Nanobody replacements against a bacterial CoA-binding protein

Target, a bacterial CoA-binding protein: MGAKGPQTRIAVVGASTNPEKYGNIIVNNLKSKGYTVYPVNPKAKEIAGLRVYPSLAEVPRPVDVVNVVTPPPVSLKVLEEADRLGFPLIWFQEGSFDDKVLELLEKTRIEGIVEACIMVVTSWEGLPD

Starting nanobody (VHH), numbered sequentially along the chain: DVQLVESGGGVVQPGGSLRLSCVASGYTKGLLIMGWYRQAPGKEREKVAHIIFKVFTNYADSAKGRFTISRDESKNTVYLQMNSLRPEDTAAYYCRAQEPGDEDDYWGQGTLVTVSS

Modelled complex:
Amino acid sequence: MGAKGPQTRIAVVGASTNPEKYGNIIVNNLKSKGYTVYPVNPKAKEIAGLRVYPSLAEVPRPVDVVNVVTPPPVSLKVLEEADRLGFPLIWFQEGSFDDKVLELLEKTRIEGIVEACIMVVTSWEGLPD
Amino acid sequence: DVQLVESGGGVVQPGGSLRLSCVASGYTKGLLIMGWYRQAPGKEREKVAHIIFKVFTNYADSAKGRFTISRDESKNTVYLQMNSLRPEDTAAYYCRAQEPGDEDDYWGQGTLVTVSS
């Protein structure tokens, strides 16, 4: 089995205590794969057995990926915060961005991912022969 | 269409090092998942390592601790740094890529690595 990295540190903005929400599903999925996950939610204290941080500013650094699973108006504010705080890579889940988010993203130095699900991409274990 | 071009293979003595490169073109979003595979004479092709973007890596047990996969997306290039090479590492090395959700694979032409005294 190849190494799955505690070296890869992922902040999940829009993390949720509700098991039917993607914000919960993503946290559990990435945790089960062995990644270091920092759930971000303004009110919750614990998600999937992990400490929750109330804002992106309070997440331990470094962070390799900021994964965003919030509605587009919230995502726009998250992007503004990530830009101000100097995060290098932001990954918007489907439904978490709109043209305003994309327009702002192009004005930052942040690398952005907008057309893939982090759970699908990180399930890549091998290519069919 | 995605095209992959490998380089960096050659002949080295045991204990030596080589750095393989694979330059990708024709992909649409930088969502490309890339890996290195190898095939020794008379053996089945096996995965060596893969990288998703530049942040998620995975290694076969035979490569762990000796080989490092990395990616420079600004140059559309994935690398395999191979250290402490052994005769058992002798193989043709292939770059492989897939976009998520796509059933088609892309392969490079291969580059030959020979480790012998």

Every structure and binding outcome here comes from computation, not from experiment.

Step 1. V55→F enlarges a CDR2 residue whose contacts are unknown, since the starting design cannot be placed reliably on the target. Compared with the start, this binder shows a predicted loss of affinity. Its placement is also uncertain, so contacts cannot explain the result. V55 stays.

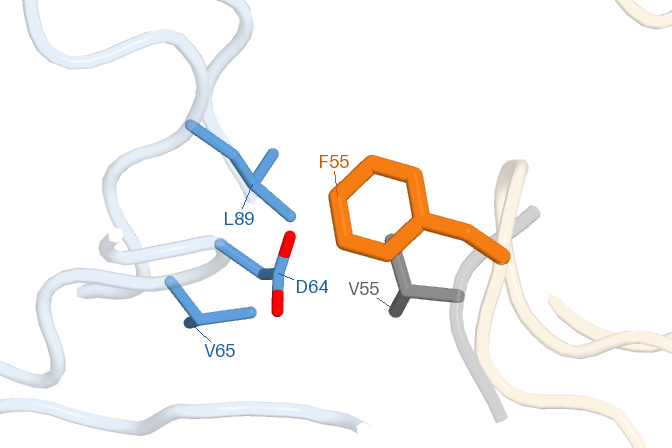
V55→F near target D64, V65 and L89, with the old side chain gray, the new one orange and target residues blue. Dashes in these pictures mark polar contacts in a single prediction; the discussion ignores those that don't recur across predictions.

Step 2. I52→V shortens another CDR2 side chain with no reliably known contacts. What it does is boost predicted binding, and it is kept. The binder now has a defined position, with V52 against target W91 and V121. Losing one carbon may let the loop fit this hydrophobic patch.

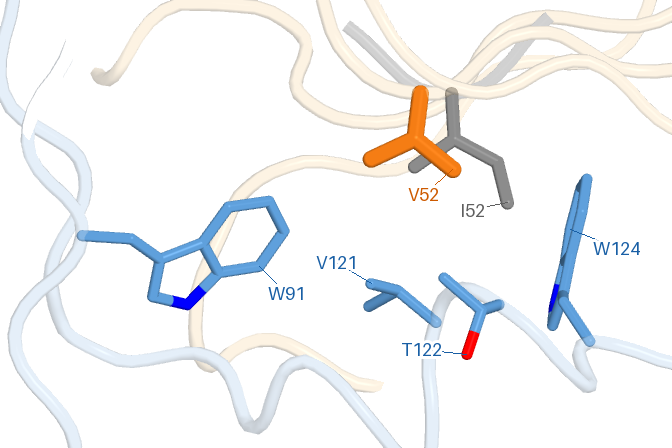
I52→V near target W91, V121, T122 and W124.

Step 3. G101→K replaces a CDR3 glycine that makes a main-chain hydrogen bond with the backbone of target E115. The binder is expected to bind more tightly, and K101 carries forward. The hydrogen bond gives way to packing against E115, whose negative charge plausibly suits lysine.

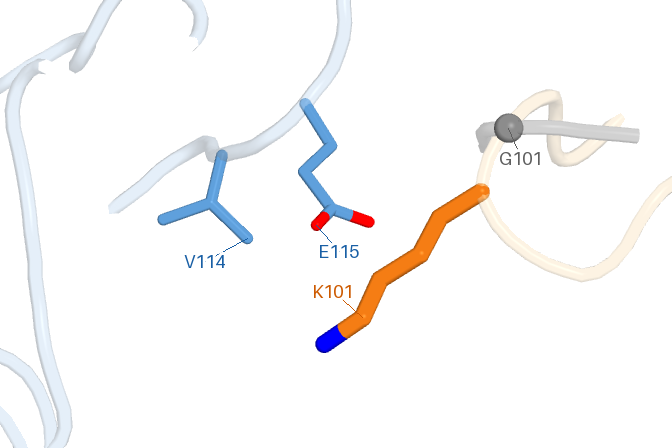
G101→K beside target V114 and E115.

Step 4. N58→D + Y59→L alters CDR2, where N58 hydrogen-bonds to the backbone of target T122 and lies against target W124, which Y59 only grazes. Against the best design so far, predicted affinity is about unchanged, and neither replacement is kept. D58 loses the hydrogen bond, while binder Q98 and P100 gain contact with target L127 and A116, respectively, perhaps offsetting it.

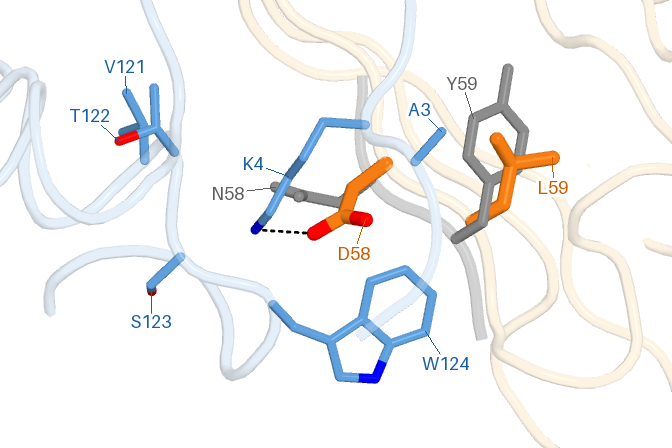
N58→D + Y59→L near target V121, T122, S123 and W124.

Step 5. F53→T removes a CDR2 ring that rests on target strand residues L89, E111 and I113. Its effect is to boost modelled binding, and it is kept. T53 retains only L89, and binder V55 loses target V65 and L89. However, binder framework residue Y37 now meets target L127 and D129 and hydrogen-bonds to the P128 backbone. The smaller residue may let the binder settle toward that loop.

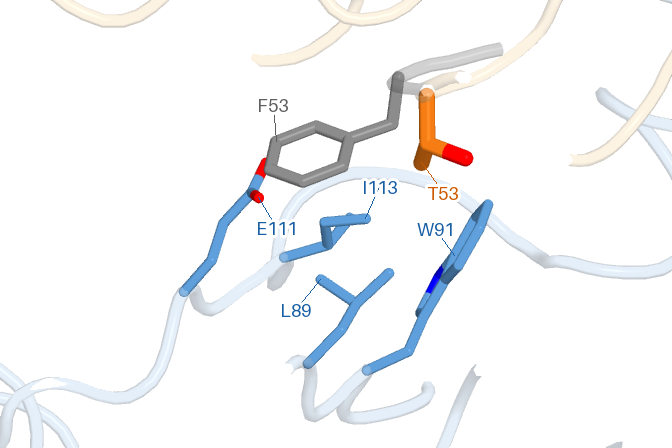
F53→T near target L89, W91, E111 and I113.

Step 6. V55→F is tried on this design, where V55 touches target T8 and hydrogen-bonds to it through its own backbone. The binder is expected to bind more tightly, and F55 carries forward. It keeps both interactions and reaches target D64, V65 and L89, while binder V52 gains target T122. The ring seems to fill space that valine cannot. The contrast with step 1 suggests that its value depends on the intervening replacements.

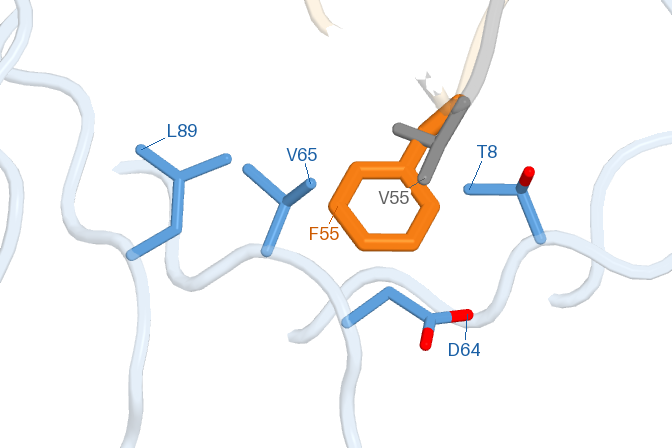
V55→F near target T8, D64, V65 and L89.

Step 7. G35→W puts a large ring on a CDR1 residue that just brushes target L127. Relative to the best design so far, this binder shows a large predicted loss of affinity, so G35 stays. W35 contacts L127, but binder Y37 and K47 lose their packing there, and Y37 loses its hydrogen bond to target P128. Tryptophan probably crowds the target loop away from the framework.

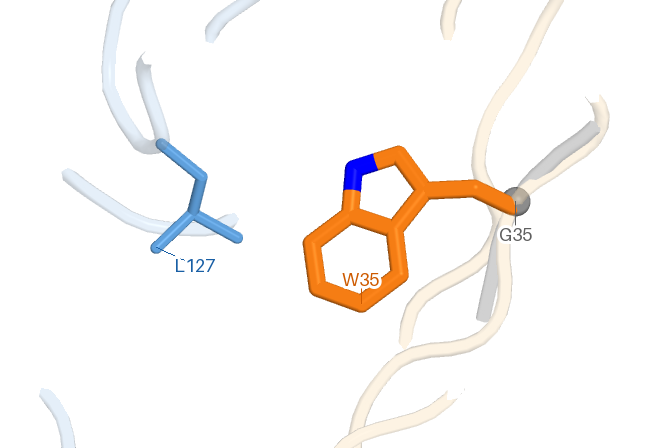
G35→W beside target L127.

Step 8. Y59→S shrinks a CDR2 residue in marginal contact with target W124. What it does is sharply reduce predicted binding, and it is dropped. S59 still skims W124, and binder R96 gains a salt bridge with target D129, but binder L32 loses target I113 and binder Y37 loses target L127 and P128. Tyrosine's bulk may support the binding surface indirectly, a role leucine could have filled in step 4.

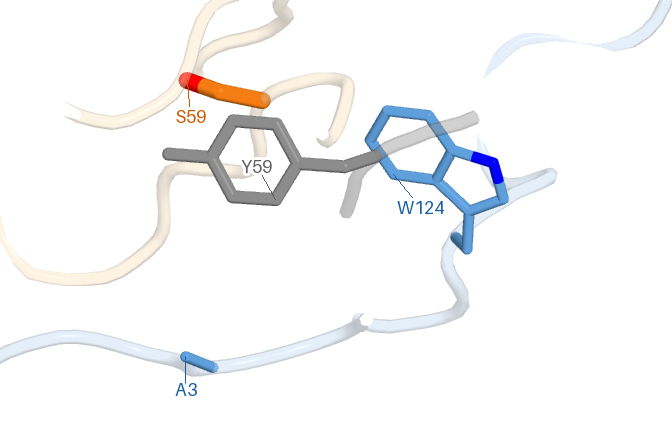
Y59→S near target A3 and W124.

Step 9. L32→Y replaces a CDR1 leucine that sits against target I113. The binder is expected to bind less tightly, so L32 stays. Y32 finds no lasting contact, which suggests that the longer, polar-tipped ring fits this aliphatic spot poorly.

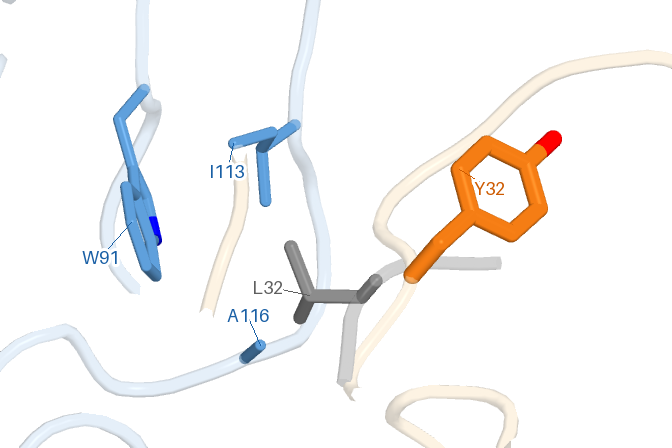
L32→Y near target W91, I113 and A116.

Step 10. G35→Y + F56→Y changes the glycine beside target L127 and a CDR2 ring nestled among target T8, I10, Y35, V65, I118 and T122. Compared with the best design so far, computed affinity falls steeply, and both are discarded. The binder can no longer be placed reliably. Crowding at binder position 35 or a hydroxyl in the largely hydrophobic pocket could each be responsible.

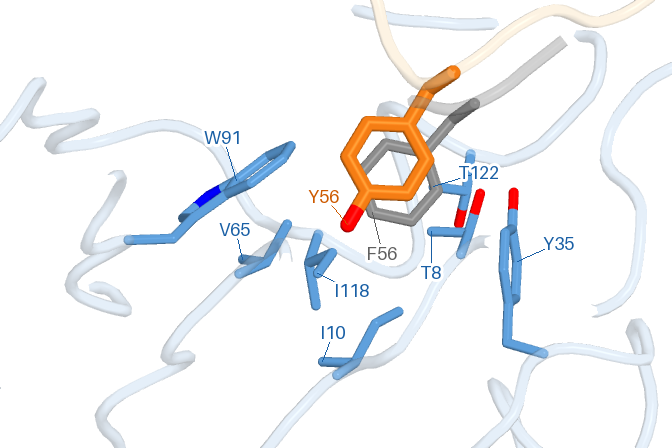
F56→Y among target T8, I10, Y35, V65, I118 and T122.

Step 11. N58→V + Q98→L exchanges two amides for hydrophobic side chains. N58 hydrogen-bonds to the backbone of target T122 and touches W124, while Q98 in CDR3 touches target L127. The pair boosts predicted binding, and both carry forward. V58 lies along target T122, S123 and W124, and L98 meets target P128. Binder K47 gains a salt bridge with target D129, though some other contacts with L127 and D129 lapse. Broader packing and the charge pair may outweigh the lost hydrogen bond, but neither replacement can be credited alone.

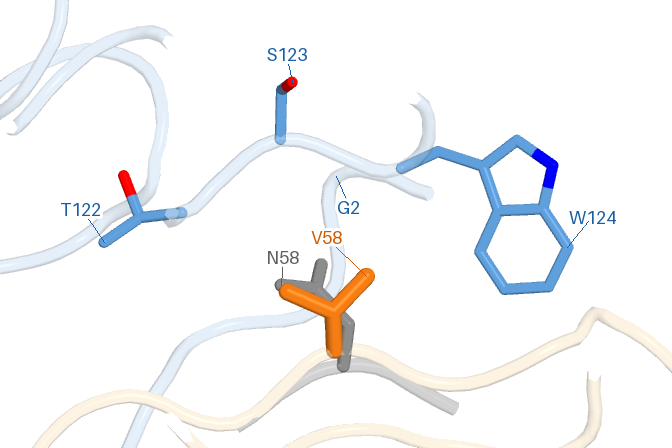
N58→V near target T122, S123 and W124.

Step 12. F56→L + K101→S shrinks both the ring in the target's hydrophobic pocket and the lysine against target E115. The binder is expected to bind far less tightly, and the pair is dropped. L56 gains target W91 but loses T8, I10 and V65, and binder H50 loses its hydrogen bond to target S123. S101 still touches E115. An underfilled pocket is a likely cause, although the lost charge may contribute.

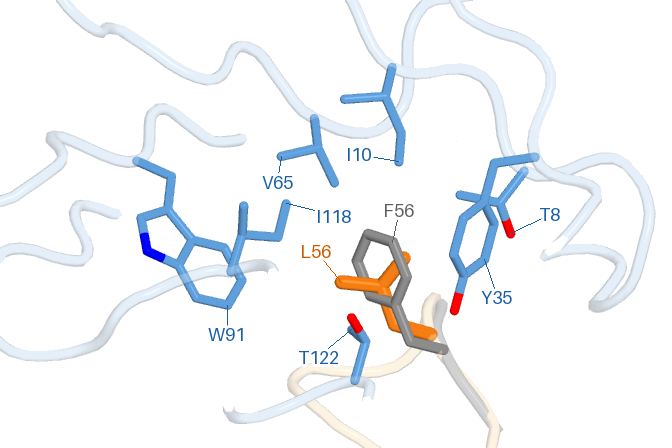
F56→L among target T8, I10, Y35, V65, W91, I118 and T122.

Step 13. T53→S removes a methyl group from the residue against target L89. Against the best design so far, this binder shows a loss of modelled affinity, so T53 stays. S53 only brushes target L89 and I113, and binder F55 loses its packing with target T8, despite new CDR3 contacts elsewhere. Taken with step 5, this suggests that an intermediate size suits the position.

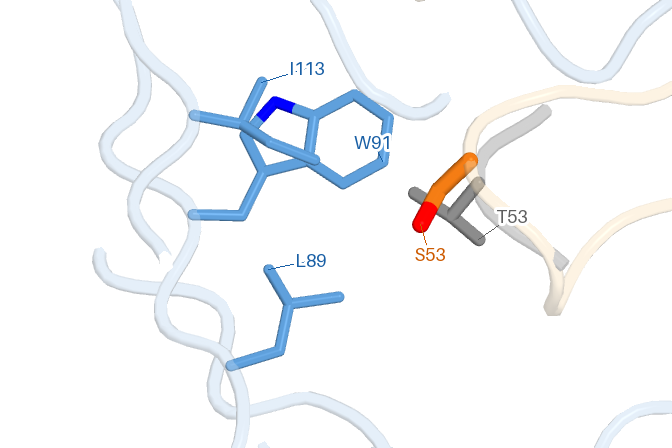
T53→S near target L89, W91 and I113.

Step 14. G35→N + Y59→N places amides at two positions that lightly touch target L127 and W124, respectively. The effect is to reduce predicted binding greatly, and neither is kept. The binder shifts, N35 has no stable partner, and binder Y37 and K47 lose their hydrogen bonds to target P128 and L127. Steps 7 and 8 suggest that either replacement could be disruptive.

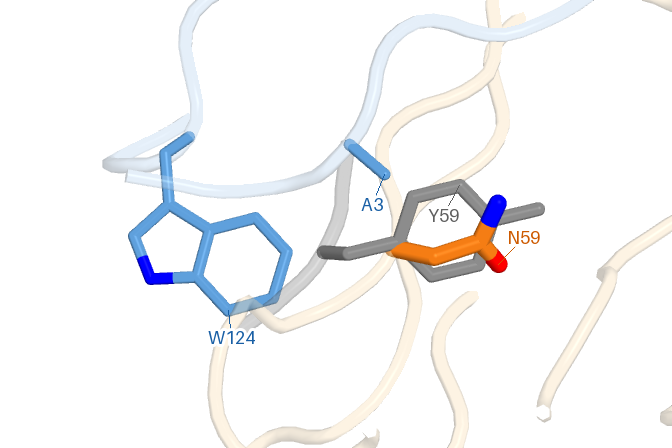
Y59→N near target A3 and W124.

Step 15. F55→S + T57→I alters CDR2, where F55 now contacts target T8, D64 and L89, and T57 grazes target Y35. The binder is expected to bind much less tightly, so both are discarded. It docks differently, with S55 hydrogen-bonding to target E111 and I57 pairing backbones with target K4. Losing the ring may unseat the loop, but the two effects are not separated.

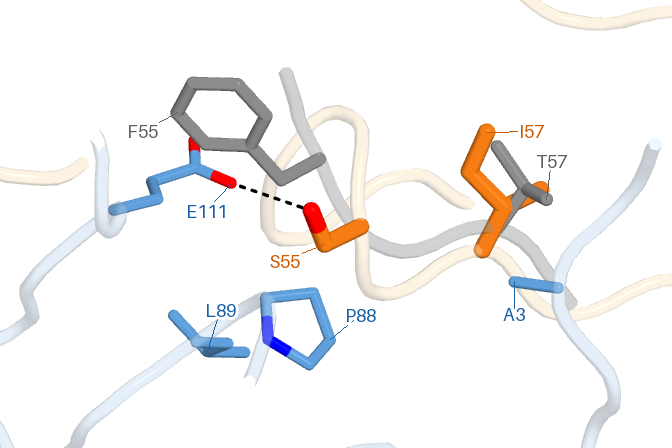
F55→S + T57→I near target P88, L89 and E111, with the old binder overlaid on the new pose.

Step 16. K101→G removes the side chain lying against target E115. Compared with the best design so far, the binder shows a predicted loss of affinity, and K101 stays. Glycine makes no persistent contact here, and the salt bridge from binder K47 to target D129 disappears. New packing on target L127 apparently fails to compensate, consistent with the preference for lysine in step 3.

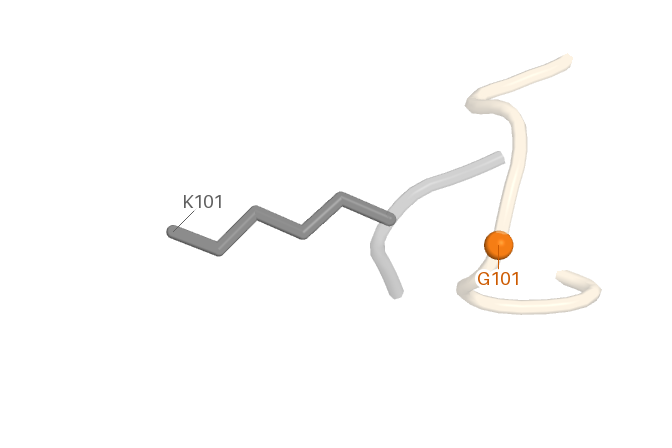
K101→G, with the old binder overlaid on the new pose.

Step 17. V58→P replaces the valine spanning target T122, S123 and W124. What it does is severely reduce computed binding, so V58 stays. P58 holds no steady contact, and binder Y37 and K47 lose their hydrogen bonds to target P128 and L127. Proline restricts the backbone and lacks an amide hydrogen, so it may distort this end of CDR2.

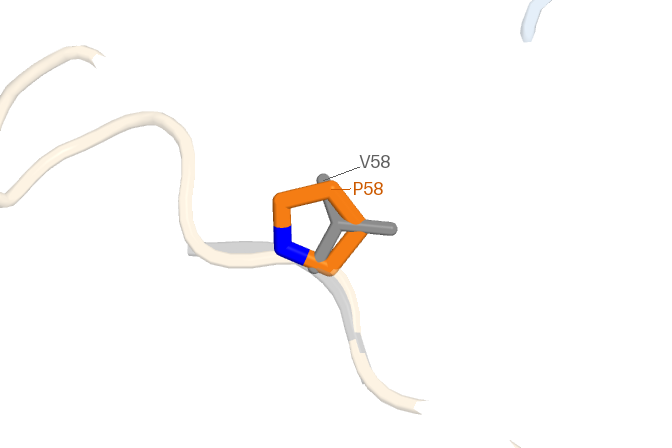
V58→P, with the old binder overlaid on the new pose.

Step 18. F55→V removes the ring that contacts target T8, D64 and L89. The binder is expected to bind less tightly, and F55 stays. V55 keeps only its packing and backbone hydrogen bond with T8, and binder V52 loses target T122. This mirrors step 6 and suggests that the ring's reach matters.

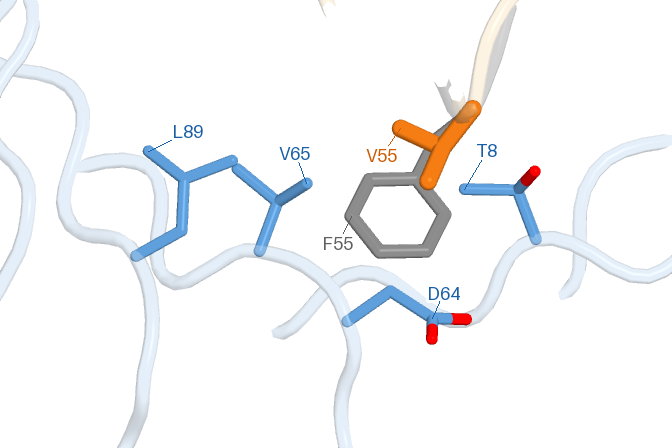
F55→V near target T8, D64, V65 and L89.

The best design overall comes from step 11 and carries I52→V + F53→T + V55→F + N58→V + Q98→L + G101→K. It is predicted to bind far better than the start, with a confidently modelled interface.

Final sequence: DVQLVESGGGVVQPGGSLRLSCVASGYTKGLLIMGWYRQAPGKEREKVAHIVTKFFTVYADSAKGRFTISRDESKNTVYLQMNSLRPEDTAAYYCRALEPKDEDDYWGQGTLVTVSS

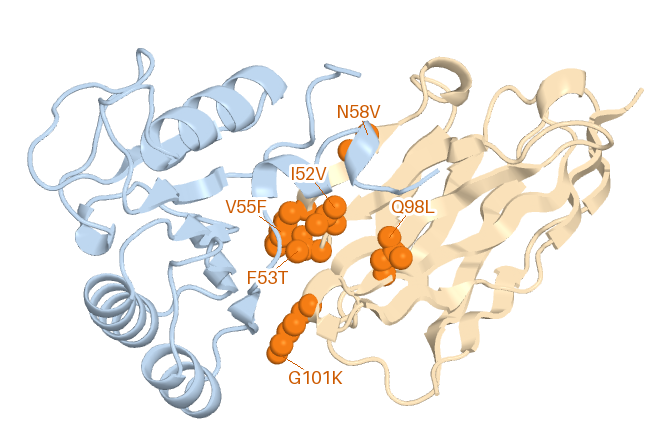
The final complex, with the target pale blue, the binder pale orange and side chains that differ from the start as orange spheres.

The predictions favor a largely hydrophobic CDR2 with closely matched side-chain sizes. Binder F56 fills the pocket around target I10, Y35, V65 and I118, and binder F55 reaches target T8, D64 and L89. Compact, branched residues suit the nearby positions: V52 against target W91 and V121, T53 against target L89, and V58, tested alongside L98, against target T122 to W124. At the edges, the predictions prefer leucine at binder position 32 for target I113 and lysine at 101 for target E115.

They also favor keeping binder Y37, K47, H50 and R96 hydrogen-bonded to the target backbone between V121 and P128, since several of the largest predicted losses accompany a loosening of that grip. In the binder, they argue against bulk at G35, a small polar residue at Y59, proline at 58 and, on evidence from paired replacements only, changes to F56.